Biochemist: The target is a Streptomyces thioredoxin, from a family of small redox proteins, and the binder is a nanobody, numbered sequentially.

Target: MVEFTADWCPPCRQMGPVLSALAAEEGERLKVVQLNVDDNPLTTNAYKVLSMPTFMVFRDGEPVRSMVGARPKRRLLAELSEVL

Starting nanobody: QVQLVESGGGSVQAGGSLRLSCAASGYTSSIVRVAWFRQAPGKGDERVAVIDIRDGSTNYADSVKGRFTISQDNAKNTVYLQMNSLKPEDTALYYCASYDKVSPYIYRYNWGQGTQVTVSS

Predicted complex (target, then binder):
Amino acid sequence: MVEFTADWCPPCRQMGPVLSALAAEEGERLKVVQLNVDDNPLTTNAYKVLSMPTFMVFRDGEPVRSMVGARPKRRLLAELSEVL
Amino acid sequence: QVQLVESGGGSVQAGGSLRLSCAASGYTSSIVRVAWFRQAPGKGDERVAVIDIRDGSTNYADSVKGRFTISQDNAKNTVYLQMNSLKPEDTALYYCASYDKVSPYIYRYNWGQGTQVTVSS
């Protein structure tokens, strides 16, 4: 899963502890990485990501799910279980 | 929704100056930050300047510090990039982006299409 994040994004900062917990708990089944859109604006636009945070789940290099906006850990886990 | 239109690009000799404009329309009250980016041929994108619309604080890339100044005119919903002491290395497509608060949970970029700056030696 890739989190599209930005430097100046309060809801992205709120997701920091949630993503750390997911990486610790699900690290064998889910790789969690962050992409800073401020450093990668054309790449971010190539995936048509305009809103932050955006969570994009990849399987075999292909996007299979996209989710927009900060959310509680339980909700994010429930949504991820649908594709894992 | 916010629309951005850049203007003020063109060709100039090294040591010259240009002023770029980024005019915003639509739901401009949601804008919290504006940034200028550039893409030079064969290089990745670089964020050259940022302004926080609420407190006026600014940040610059090291490559442009002391030469470029970002400023705002809130009455016109316009952000400017004053570029002085231009070098051939500053040749790039310059584009602005607004960074908008959509909700407490979602922030959104809106991108302009860009304006070309060419600096001849």

Where is the site?

Structural biologist: It spans target loops around W8, D38, L50 and A70, with neighbouring helices and a strand. All structures and outcomes here are computed, with effects judged from modelled interfaces rather than measured.

Biochemist: The starting nanobody is the first parent, or running best, and has no reliable pose. Will the target be bound less tightly after three CDR3 substitutions: P to D at position 104, I to S at 106 and Y to E at 109?

Structural biologist: No, about equally tightly by prediction, so the parent stays. E109 makes a backbone hydrogen bond with target L50, while D104 and S106 only graze the surface.

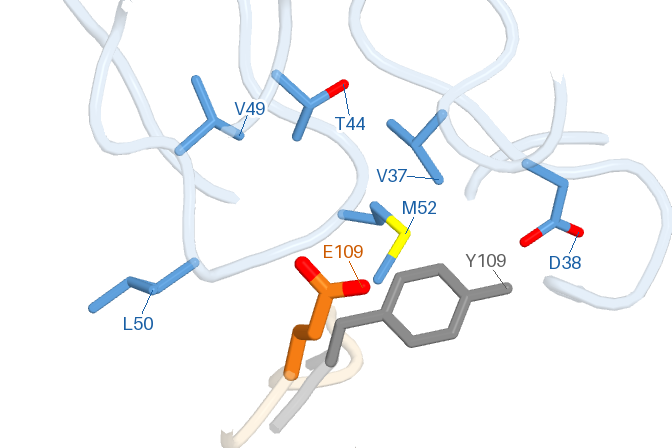
Y to E at position 109 near target D38 and L50, with old side chains gray, new ones orange and target residues blue. Dashes in these pictures mark polar contacts in a single prediction; the text goes by what most predictions agree on, which may be fewer bonds.

Biochemist: Would you expect D to N at position 100 and Y to V at 109 to help this unsettled parent engage?

Structural biologist: Yes, they should help, and this candidate becomes the parent. V109 packs against target L50 and hydrogen-bonds with it backbone to backbone, perhaps anchoring CDR3. N100 makes no lasting contact, though neither substitution is tested alone.

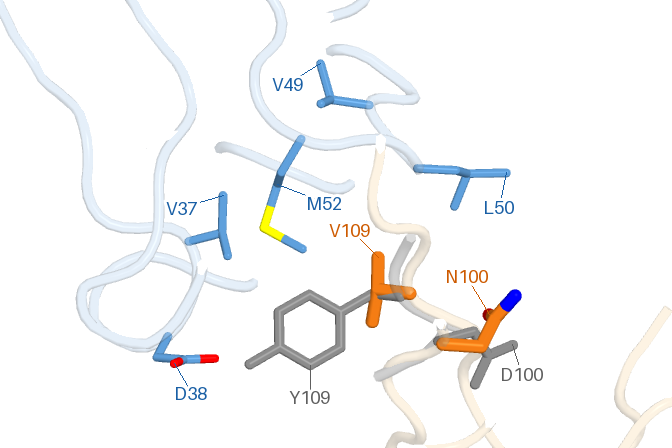
Y to V at position 109 and D to N at 100, with target V37, L50 and M52.

Biochemist: Binder I106 rests against target V68 and G69. Is I to V at position 106 an upgrade?

Structural biologist: No, more of a predicted sidegrade, and it is not kept. Valine still reaches V68, so isoleucine's extra carbon seems dispensable.

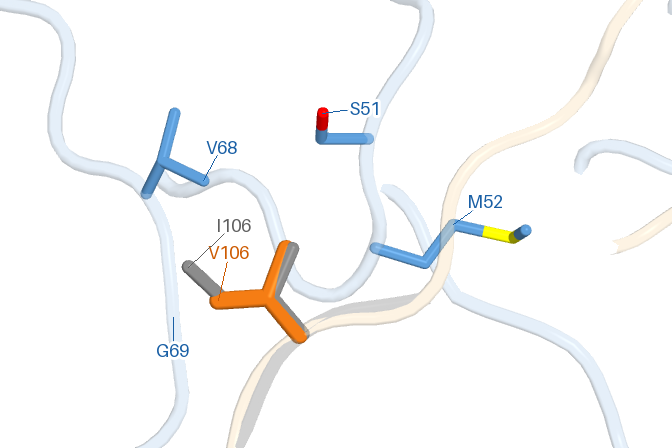
I to V at position 106, near target V68 and G69.

Biochemist: In CDR1, R33 lies against target W8. Would a candidate with R to E at position 33 outcompete the parent?

Structural biologist: No, plausibly it would lose. E33 still meets W8 and binder V109 gains target M52, but binder Y99 loses M52 and W111 loses its hydrogen bond to target N45. The charge reversal may shift the pose.

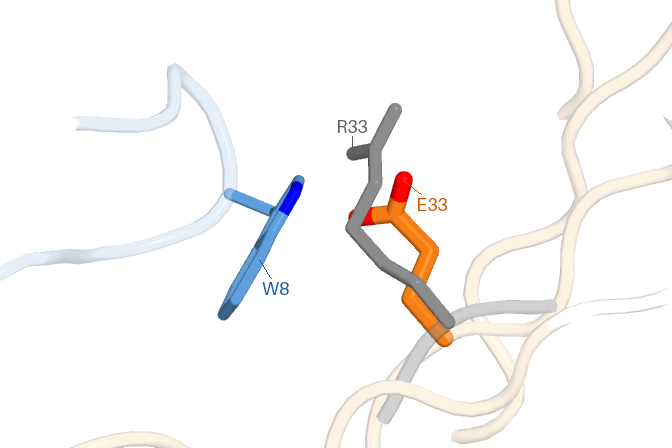
R to E at position 33, beside target W8.

Biochemist: At that same W8 contact, assess whether R to P at position 33 is likely to gain or lose affinity.

Structural biologist: Likely to lose affinity. Proline also touches W8, and again V109 gains M52 while W111's bond disappears. With both replacements discarded, I infer that arginine's length or charge helps seat the binder.

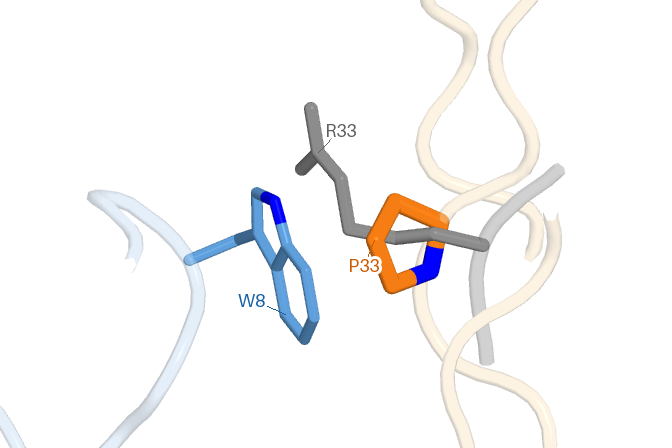
R to P at position 33, beside target W8.

Biochemist: Binder V109 packs and pairs backbones with target L50. Will binding be less tight after V to P at position 109?

Structural biologist: Yes, far less tight in the prediction, with no dependable pose. Proline lacks an amide hydrogen and restricts the backbone, which probably spoils the pairing.

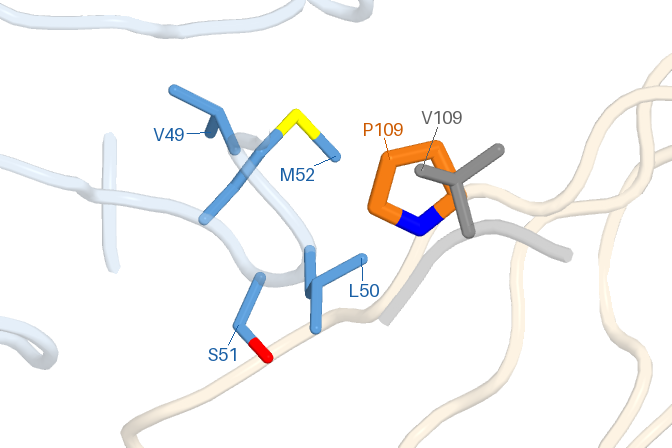
V to P at position 109, near target L50 and M52.

Biochemist: CDR3's Y107 lies against target W8, P10 and P11 and makes a backbone hydrogen bond with M52. Should Y to E at position 107 help engagement?

Structural biologist: No, it should hinder it, and the pose becomes uncertain. A carboxylate is presumably a poor substitute for a ring against tryptophan and prolines.

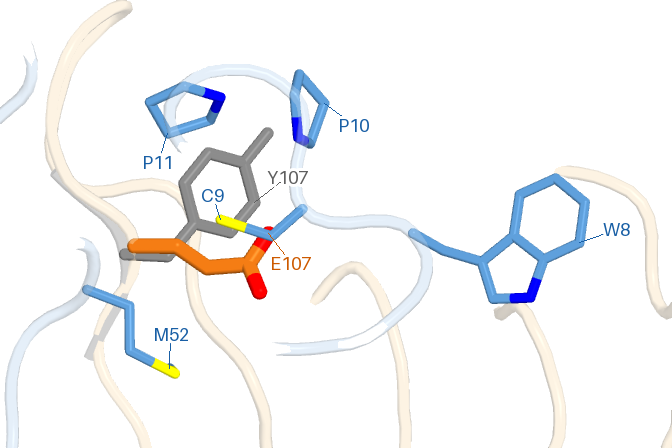
Y to E at position 107, near target W8, P10 and P11.

Biochemist: Binder I106 contacts target V68 and G69, and R108 contacts L50. Is I to V at position 106 with R to L at 108 an upgrade?

Structural biologist: No, a predicted downgrade. V106 keeps V68, but L108 only brushes L50 and S51. Since the valine alone is neutral, leucine is the likely cause, perhaps lacking arginine's reach.

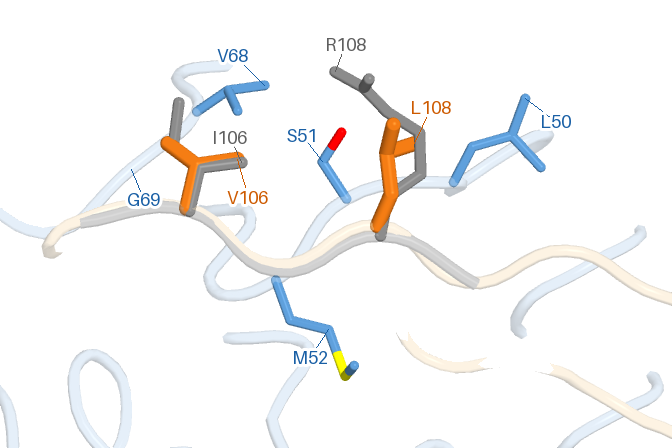
I to V at position 106 and R to L at 108, near target L50, S51 and V68.

Biochemist: Binder Y105 packs and pairs backbones with target A70, while Y107 covers W8 and the prolines. Would Y to H at position 105 plus Y to W at 107 outcompete the parent?

Structural biologist: No, plausibly it would lose by a wide margin, and no clear pose emerges. Ring size or shape may matter, though I cannot separate the two substitutions.

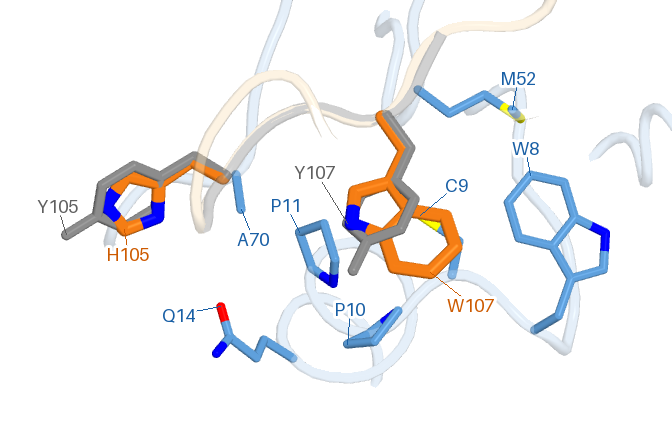
Y to H at position 105 and Y to W at 107, near target W8, P11 and A70.

Biochemist: Binder V102 has no stable contact, I106 meets target V68 and G69, and V109 meets L50. Assess V to E at position 102, I to G at 106 and V to R at 109 together.

Structural biologist: Likely to gain a great deal of affinity, making this the new parent. R109 keeps the L50 backbone bond, forms a salt bridge with target D38, and packs against V37 while hydrogen-bonding to its backbone. E102 hydrogen-bonds to target S51, and G106 merely skims the surface. Arginine suits that acidic spot, but the credit belongs to the set.

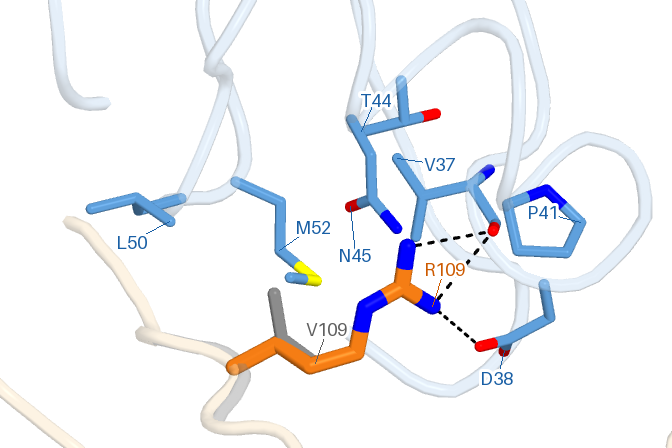
V to R at position 109, near target V37, D38 and L50.

Biochemist: CDR3's Y99 packs against target W8 and M52 and hydrogen-bonds to D38, and Y107 also covers W8. Will binding be less tight after Y to N at positions 99 and 107?

Structural biologist: Yes, much less tight by prediction, with no trustworthy pose. Small polar amides probably cannot replace the rings around W8.

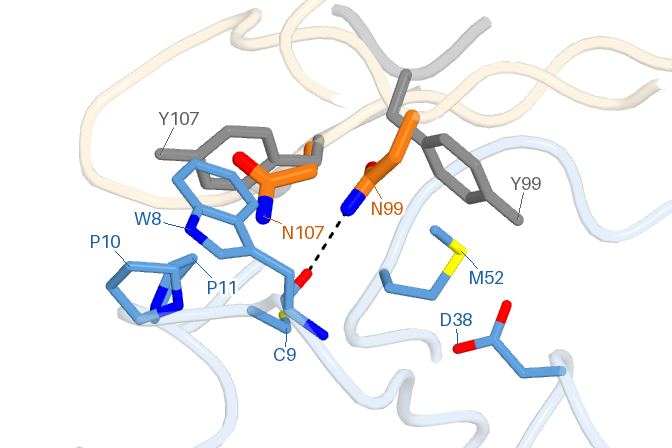
Y to N at positions 99 and 107, near target W8, D38 and M52.

Biochemist: Binder G106 skims target P11, M52 and P53. Would you expect G to V at position 106 to help?

Structural biologist: Yes, it should help, and it is carried forward. Valine restores packing against target V68 and may stiffen the loop. Binder E102 loses its bond to S51, which suggests that bond is dispensable.

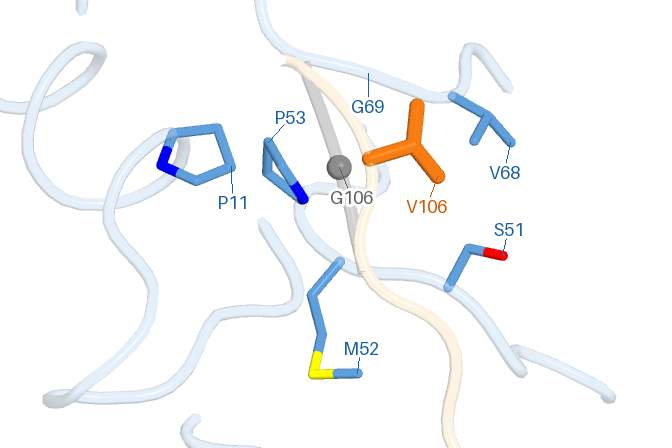
G to V at position 106, near target M52, P53 and V68.

Biochemist: Binder Y105 holds target A70, and R109 holds V37, D38 and L50. Is Y to W at position 105 with R to T at 109 an upgrade?

Structural biologist: No, a large predicted downgrade. W105 retains the A70 contacts, but T109 keeps only the L50 backbone bond, and binder W111 loses its bond to target N45. I suspect the missing arginine contacts, without being able to clear tryptophan.

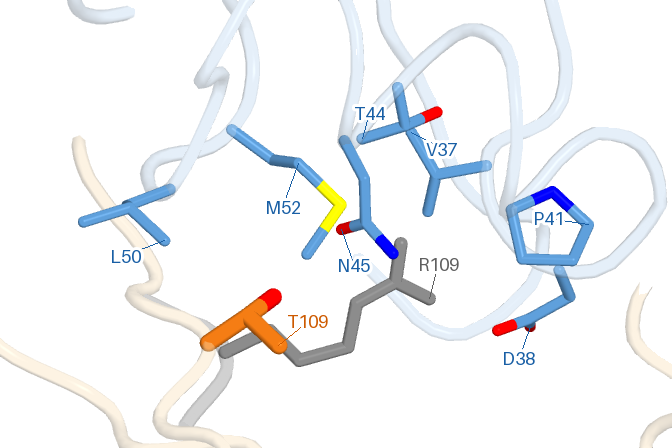
R to T at position 109, near target V37, D38 and L50.

Biochemist: Would Y to D at position 105 alone, at the target A70 contact, outcompete the parent?

Structural biologist: No, plausibly it would lose heavily. Aspartate keeps both A70 interactions, though framework F37 loses target P41. The contacts do not readily explain so large a drop.

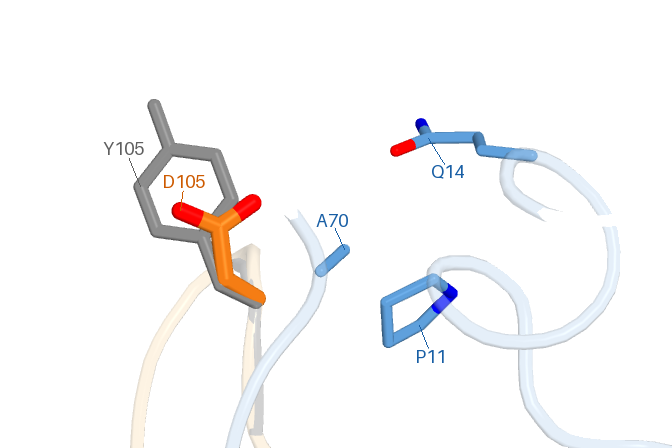
Y to D at position 105, near target P11, Q14 and A70.

Biochemist: Binder V106 touches target V68, Y107 covers W8 and the prolines, and R108 touches L50. Assess V to G at position 106, Y to E at 107 and R to M at 108.

Structural biologist: Likely to lose much affinity, and the pose is unresolved. The glycine and glutamate each fare worse in other comparisons, so methionine's share is unknown.

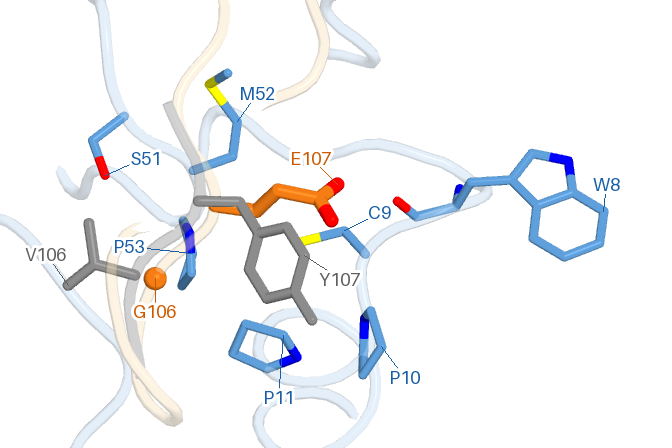
V to G at position 106 and Y to E at 107, near target W8, P11 and M52.

Biochemist: Binder Y99 bridges target W8, M52 and D38, while K101 has no regular partner. Will binding be less tight after Y to K at position 99 and K to E at 101?

Structural biologist: Yes, predicted binding is far weaker, without a settled pose. Lysine could in principle pair with D38 but offers W8 no ring, and E101 may contribute too.

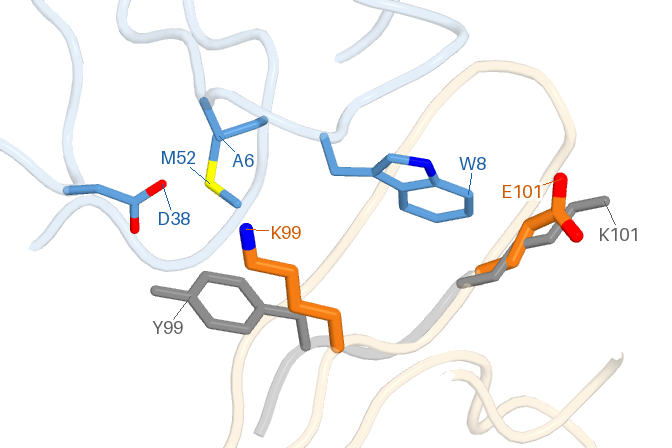
Y to K at position 99 and K to E at 101, with target W8, D38 and M52.

Biochemist: CDR1's V32 grazes target W8, and Y105 holds A70. Should V to I at position 32 with Y to H at 105 help engagement?

Structural biologist: No, they should hinder it. I32 now packs against W8 and H105 keeps the A70 contacts, but binder Y99 loses target M52. Either substitution could be responsible.

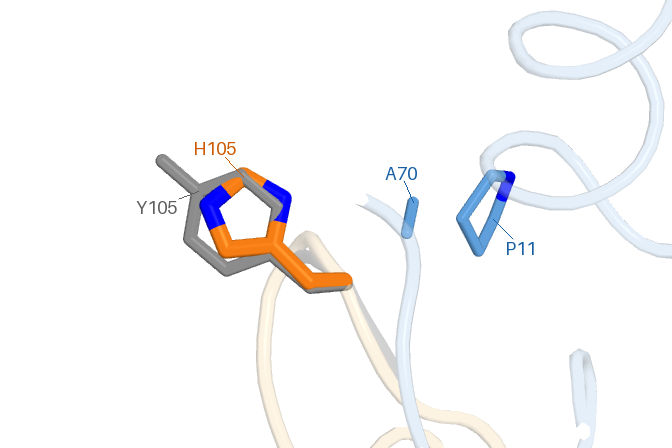
Y to H at position 105, near target P11 and A70.

Biochemist: Which design is best overall?

Structural biologist: The one carrying D to N at position 100, V to E at 102, I to V at 106 and Y to R at 109. Its predicted interface is confident and far better than the start's.

Its sequence: QVQLVESGGGSVQAGGSLRLSCAASGYTSSIVRVAWFRQAPGKGDERVAVIDIRDGSTNYADSVKGRFTISQDNAKNTVYLQMNSLKPEDTALYYCASYNKESPYVYRRNWGQGTQVTVSS

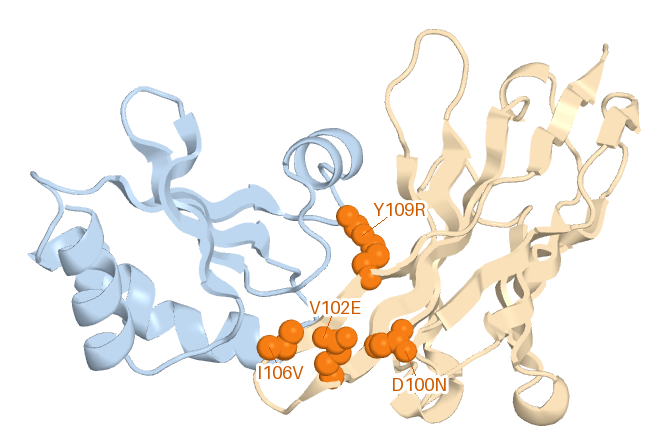
The final complex, with the target pale blue, the binder pale orange and side chains differing from the start as orange spheres.

Biochemist: What does this target want from a binder?

Structural biologist: The predictions favor a CDR3 whose backbone hydrogen-bonds to target A70, M52 and L50 through positions 105, 107 and 109. They favor tyrosines at 99 and 107 around target W8, tyrosine at 105, a branched hydrophobic residue at 106 against target V68, and arginines at 33, 108 and 109, the last reaching target D38. The framework also takes part, though untested by substitution: binder R47 forms a salt bridge with target D38, F37 and D45 pack against target P41, and W111 hydrogen-bonds to target N45.

They disfavor proline at 33 or 109, glycine at 106, leucine at 108, and acidic residues at 33, 105 or 107. Every candidate that replaces one of those three tyrosines is predicted to bind worse, even with another aromatic ring, although most also carry a second substitution.